Designing a minibinder against a Micromonospora PAAR motif-containing protein

The target was a PAAR motif-containing protein from Micromonospora, or possibly one domain of it.

Target sequence: MAKVLISSSTVSCPAQGTVTPTGRPRLTVGGTPVVRLDGINGKTVSGCTTPTDPNTSSVQCQTVVSVGSAAGKLRVDGAGVALETSTGSTSGSQPTLSFTAGQSKLTAV

Starting binder sequence: SNLPPFDIVEVMKLMEQARKYKKAGDDKKFYATLDKIRDAVRKQGYDAKIEVKKNSFTVTDKRAGMTIEMIAN

Predicted complex (target, then binder):
Amino acid sequence: MAKVLISSSTVSCPAQGTVTPTGRPRLTVGGTPVVRLDGINGKTVSGCTTPTDPNTSSVQCQTVVSVGSAAGKLRVDGAGVALETSTGSTSGSQPTLSFTAGQSKLTAV
Amino acid sequence: SNLPPFDIVEVMKLMEQARKYKKAGDDKKFYATLDKIRDAVRKQGYDAKIEVKKNSFTVTDKRAGMTIEMIAN
Repeated sequence: MAKVLISSSTVSCPAQGTVTPTGRPRLTVGGTPVVRLDGINGKTVSGCTTPTDPNTSSVQCQTVVSVGSAAGKLRVDGAGVALETSTGSTSGSQPTLSFTAGQSKLTAV
Repeated sequence: SNLPPFDIVEVMKLMEQARKYKKAGDDKKFYATLDKIRDAVRKQGYDAKIEVKKNSFTVTDKRAGMTIEMIAN
């Protein structure tokens, strides 16, 4: 069981970059739409502090380039919802996304 | 589809209560709680199919299905 991501969940890279997910309004938690992984994938990353510098091989996060591990048992409009245990990567040199749901009322597998 | 959003919060509270009655062996209260879940879903304009033997709960609408498969342990 993992907490379900909603449109107000925190999606962040290791260097303070953030992603604003797009929610699916068909299912809400206290009025806030749930999120599927397609509401995160391809989104812009804002505020990443990793500089782009060829001399150190560092690259600032710009976009979400991959996502995975949606719920199998909670599906909205044909696809599983995103969970705190989902995976994601950005275009940056510190690419691993972290997910914090910010709600504890809805969990799924 | 222009169906209203379905909010899960009341249903999740009732599902937790149903799990407690199931674990306690209180079948009368367990099934009464399932009726409350159906009423809560219908108040939002949807319908519910609860299959106790499959440990599943499905929320549907009249035109298009939204499936929430909830496992009751």

Every structure and every effect on binding described here came from computation rather than experiment.

Mutant 1. Binder position 63 was changed from R to G, and the predicted effect on binding was an increase. Neither residue made a lasting contact with the target, so contacts did not explain the gain. Glycine may have let this loop bend more easily. The mutant became the working design, the basis for further replacements and comparisons.

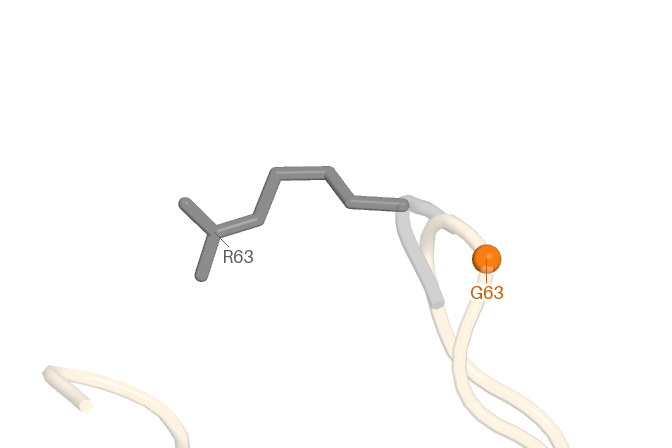
R to G at position 63, with the old binder laid onto the new pose, the old side chain gray and the new residue orange; target residues, blue in close-ups, were too distant to draw. Here and below, any dashes link polar atoms that lie close in one sampled model; only those that persist from model to model count as bonds in the text.

Mutant 2. With F to N at position 6, the design behaved in the model as a severely compromised binder. Both residues formed backbone hydrogen bonds from this loop to target R26 and T28, and both lay against target L27. Although the partners were unchanged, a small polar amide was probably a poor substitute for an aromatic ring beside leucine. F6 was retained.

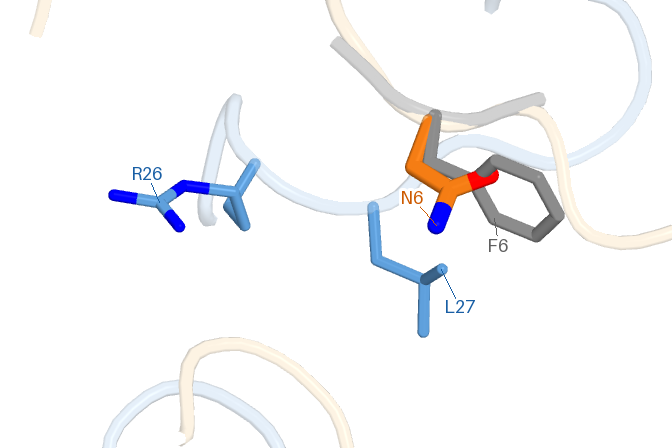
F to N at position 6, with target R26 and L27.

Mutant 3. With I to N at position 8 and E to K at position 69, the binder was predicted to hold the target far less avidly. In helix 1, I8 had rested against target L27, V29 and L106 and bonded to the backbone of T28, while E69 in strand 3 had touched target K73. The mutant could not be placed reliably on the target. Either a polar group in a hydrophobic patch or a lysine beside another lysine could have been responsible, and both were discarded.

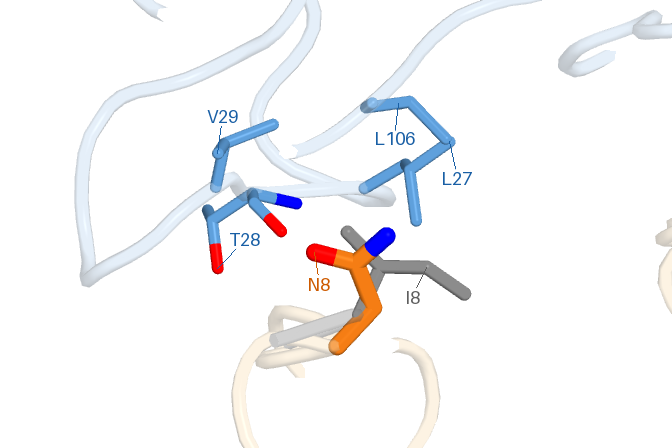
I to N at position 8, with the mutant laid onto the earlier design's pose beside target L27, T28, V29 and L106.

Mutant 4. The replacement of D with E at position 7 gave stronger predicted binding than the working design. Both acids hydrogen-bonded to target T28 and the backbone of G30 and G31, and lay against V29 and G30. Elsewhere, binder I71 gained a backbone hydrogen bond with target K73, while binder F6 and I68 lost contact with target L27 and L74, respectively. The longer side chain may have preserved the loop's bonds while letting the binder settle differently. E7 was carried forward.

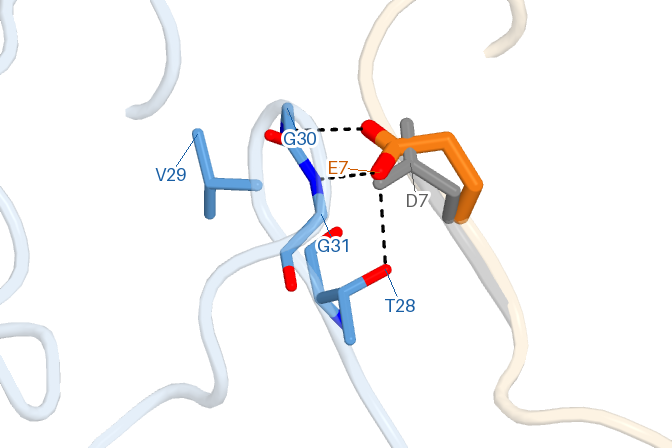
D to E at position 7, with target T28, V29, G30 and G31.

Mutant 5. For K to E at position 29, the computed change in binding was essentially none. Neither residue in helix 2 engaged the target steadily, which probably explained why charge reversal was tolerated. Several contacts shifted elsewhere without net benefit, and K29 stayed.

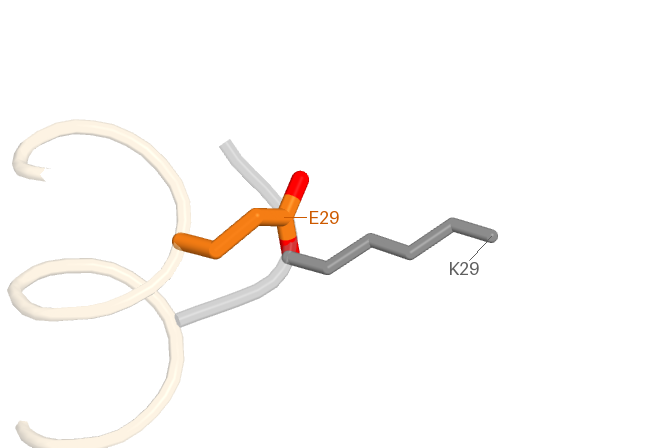
K to E at position 29, with no target residue near enough to draw.

Mutant 6. The design carrying Y to F at position 46 and S to G at position 56 was modelled as a much poorer binder. Loop residue Y46 had only grazed target R26, whereas F46 lay against it; position 56 in strand 2 made no stable contact in either form. Some packing was gained elsewhere, but binder M66 and I68 lost their contacts with target R26 and L27, and binder T67 lost its backbone bond to target D77. These losses may have outweighed the gains, although neither replacement could be blamed individually. The pair was dropped.

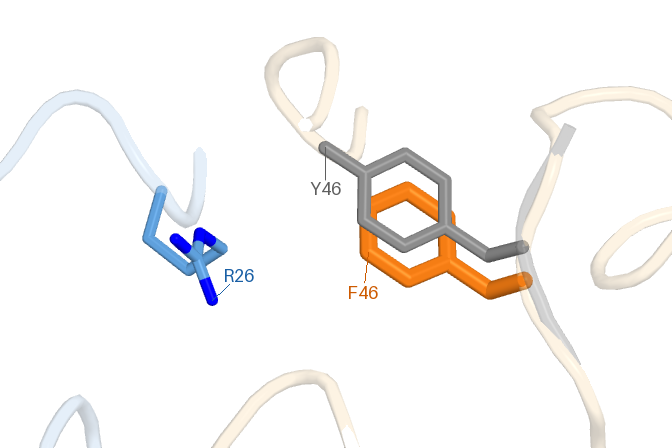
Y to F at position 46, with target R26.

Mutant 7. With T to N at position 67, the binder was expected to hold the target much as before. Both residues bonded from this loop to target D77 backbone to backbone, an interaction that need not depend on the side chain. The working design kept T67.

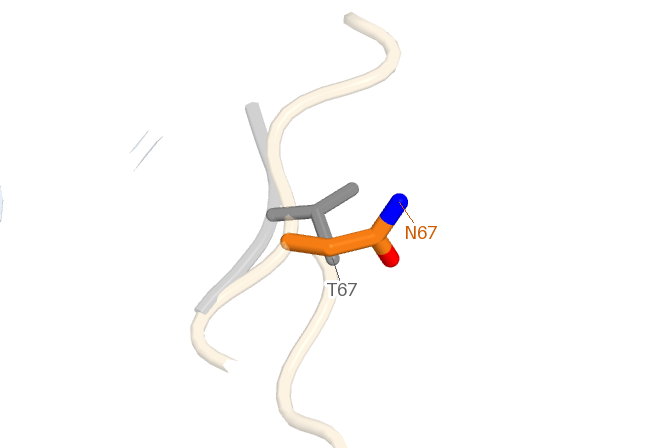
T to N at position 67, with no target residue close enough to be drawn.

Mutant 8. Combining E to F at position 7 with M to S at position 12 gave far weaker predicted binding than the working design. E7 had hydrogen-bonded to the target loop at T28, G30 and G31, and M12 in helix 1 had touched target L106. No dependable pose emerged for the mutant. Phenylalanine cannot make glutamate's side-chain hydrogen bonds and serine offers little hydrophobic surface, so either could have contributed. Neither was kept.

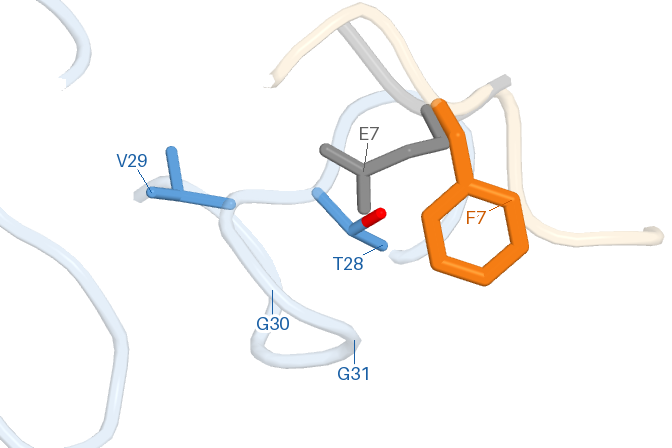
E to F at position 7, with target T28, V29, G30 and G31.

Mutant 9. For D to P at position 61 together with A to G at position 64, the predicted change in binding was an increase. Proline removed a salt bridge between strand 2 and target R26. However, the backbone of loop residue G64 formed a hydrogen bond to that arginine, where A64 had made no lasting contact, and binder F6 again met target L27. The two replacements may have reshaped the turn to suit the target, and they were carried forward together.

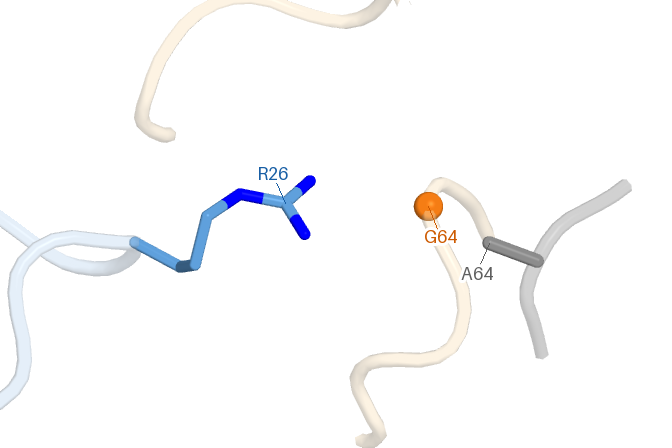
A to G at position 64, with the old binder laid onto the new pose beside target R26.

Mutant 10. With E to S at position 7 and I to V at position 8, the design behaved computationally as a greatly weakened binder. S7 merely brushed target T28 and G30, without glutamate's hydrogen bonds. V8 kept the backbone bond to target T28 and the contact with L27, but exchanged V29 and L74 for L106. Both side chains were plausibly too short for their former partners, and both were rejected.

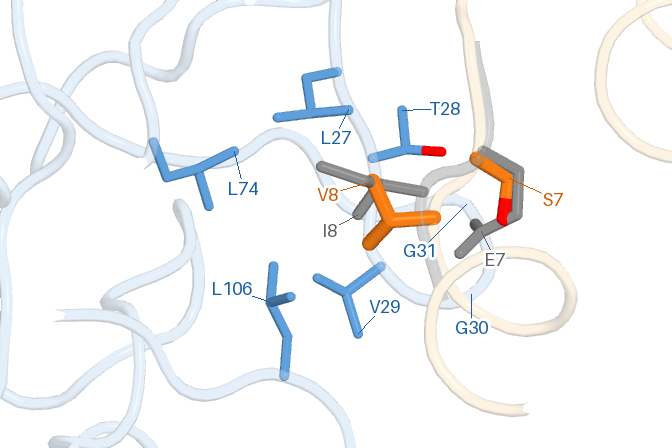
E to S at position 7 and I to V at position 8, with target L27 through G31, L74 and L106.

Mutant 11. With I to V at position 8 alone, the binder was predicted to hold the target less avidly. Valine again lost target V29 and L74 while gaining L106, suggesting that isoleucine's extra carbon helped fill this hydrophobic patch. The penalty was smaller than in mutant 10, implying that S7 had added a cost of its own. I8 remained.

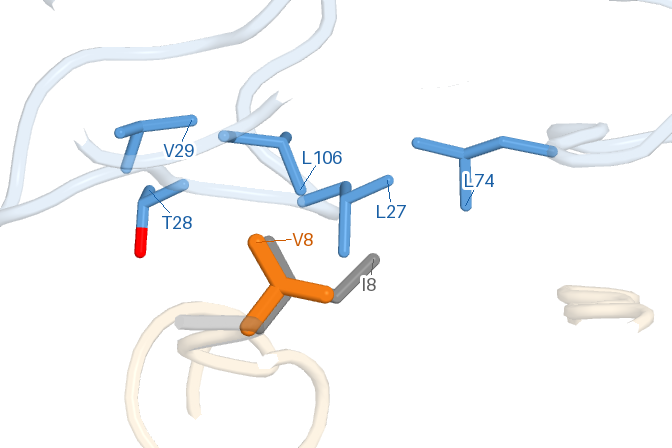
I to V at position 8, with target L27, T28, V29, L74 and L106.

Mutant 12. Changing I to Y at position 8 gave far weaker expected binding than the working design. Tyrosine touched target L27 and L106 but lost V29, L74 and the backbone bond to T28, and binder E7 no longer rested against target G30. The ring was probably too bulky to sit as isoleucine had, and it was discarded.

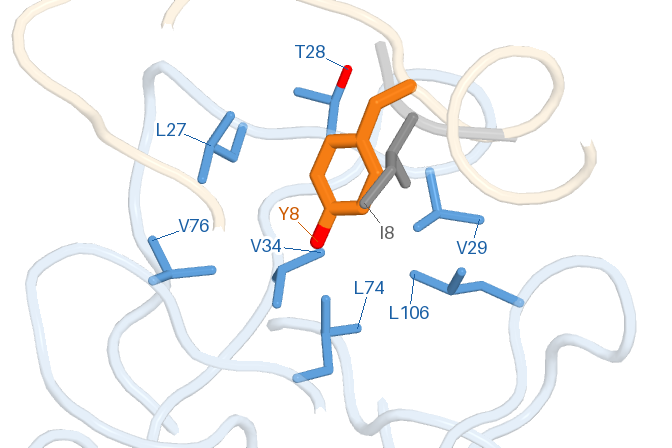
I to Y at position 8, with target L27, T28, V29, V34, L74, V76 and L106.

Mutant 13. For V to T at position 9 with I to K at position 71, the computed change in binding was a large decrease. In helix 1, T9 kept valine's contact with target K105 but lost V29. In strand 3, K71 scarcely reached target K73, with which I71 had shared both packing and a backbone bond. Added polarity at the first site or charge repulsion at the second could have caused the decline. Neither replacement was adopted.

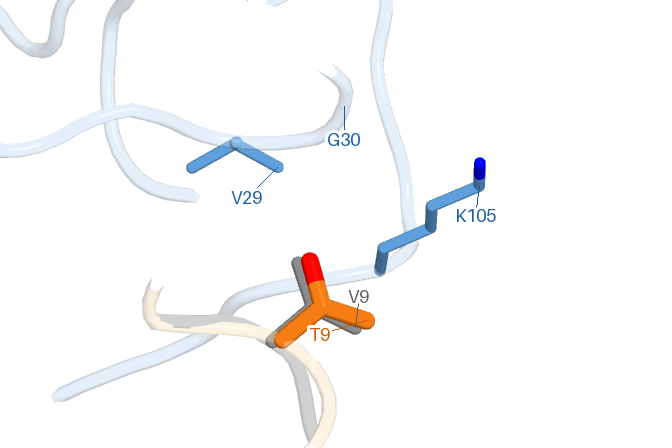
V to T at position 9, with target V29, G30 and K105.

Mutant 14. The design carrying V to A at position 41 and S to G at position 56 was modelled as an improved binder. Neither site, in helix 2 and strand 2 respectively, contacted the target steadily before or after, so the effect was presumably indirect. Binder P5 and M12 gained contacts with target T28 and L74, although binder I8 lost target V29 and binder R19 approached the like-charged target K73. Both replacements were carried forward. The tolerance of G56 here cast suspicion on F46 in mutant 6, without proving it responsible.

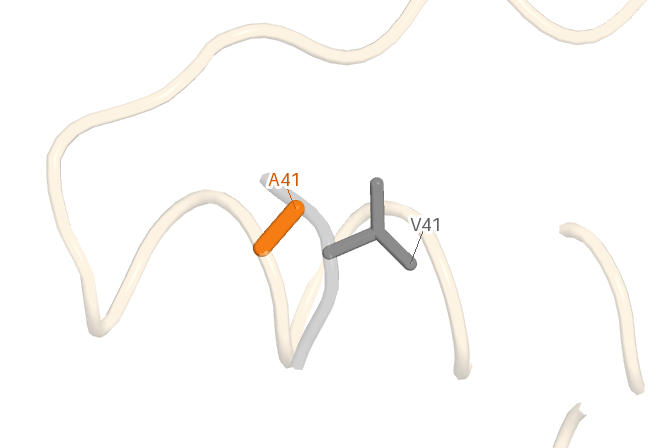
V to A at position 41, with no target residue within drawing distance.

Mutant 15. With M to I at position 66 and T to R at position 67, the binder was predicted to hold the target about as well as before. I66 kept this loop's contacts with target R26 and L27 but lost V76. R67 preserved the backbone bonds to target D77, again suggesting that the side chain here mattered little. The working design was unchanged.

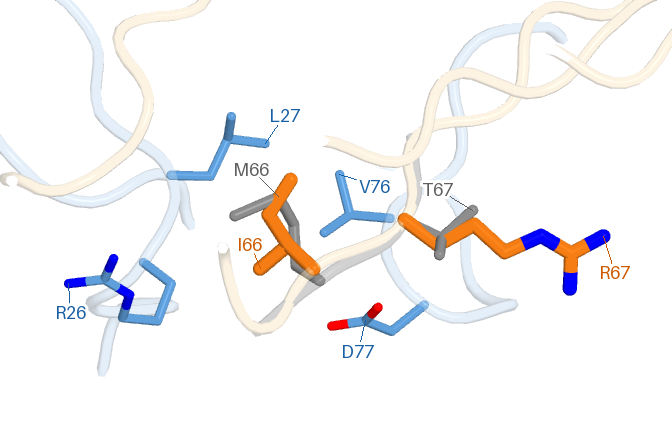
M to I at position 66 and T to R at position 67, with target R26, L27, V76 and D77.

Mutant 16. Changing I to D at position 71 gave weaker predicted binding than the working design. Aspartate formed a salt bridge with target K73, but gave up isoleucine's backbone bond to that residue and its packing against target K73 and R75. Contacts also shifted elsewhere. The charge pair apparently did not repay the lost pairing and packing, and I71 was retained.

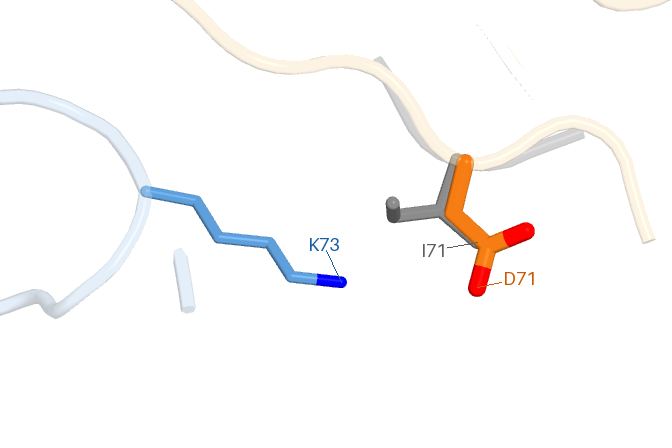
I to D at position 71, with the old binder laid onto the new pose beside target K73.

The best design overall was mutant 14, which had a confidently modelled interface and far better predicted binding than the start. It carried D to E at position 7, V to A at 41, S to G at 56, D to P at 61, R to G at 63 and A to G at 64.

Final binder sequence: SNLPPFEIVEVMKLMEQARKYKKAGDDKKFYATLDKIRDAARKQGYDAKIEVKKNGFTVTPKGGGMTIEMIAN

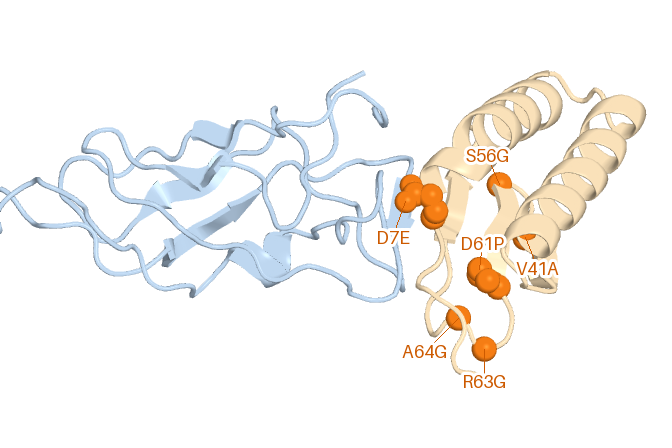
The whole final complex, with the target pale blue, the binder pale orange and the side chains that differ from the start as orange spheres.

The predictions favored a binder that paired with two stretches of target backbone and covered the neighboring hydrophobic residues. Along target R26 to G31, they preferred aromatic F6 to asparagine, and hydrogen-bonding E7 to the shorter aspartate or serine. Binder position 8 called for a hydrophobic side chain of isoleucine's size against target L27 and L74, with nonpolar binder V9 and M12 extending the cover to target V29 and L106.

Along target K73 to D77, binder positions 67, 69 and 71 supplied backbone hydrogen bonds. Position 67 accepted varied side chains and its neighbor 66 either methionine or isoleucine, whereas 71 fared best with isoleucine. The predictions also favored proline and glycines in the binder's 61 to 64 segment, near target R26. They disfavored shrinking or enlarging I8, placing a charge at position 71, and designs that put polar residues at the binder's hydrophobic positions 6, 8, 9 and 12.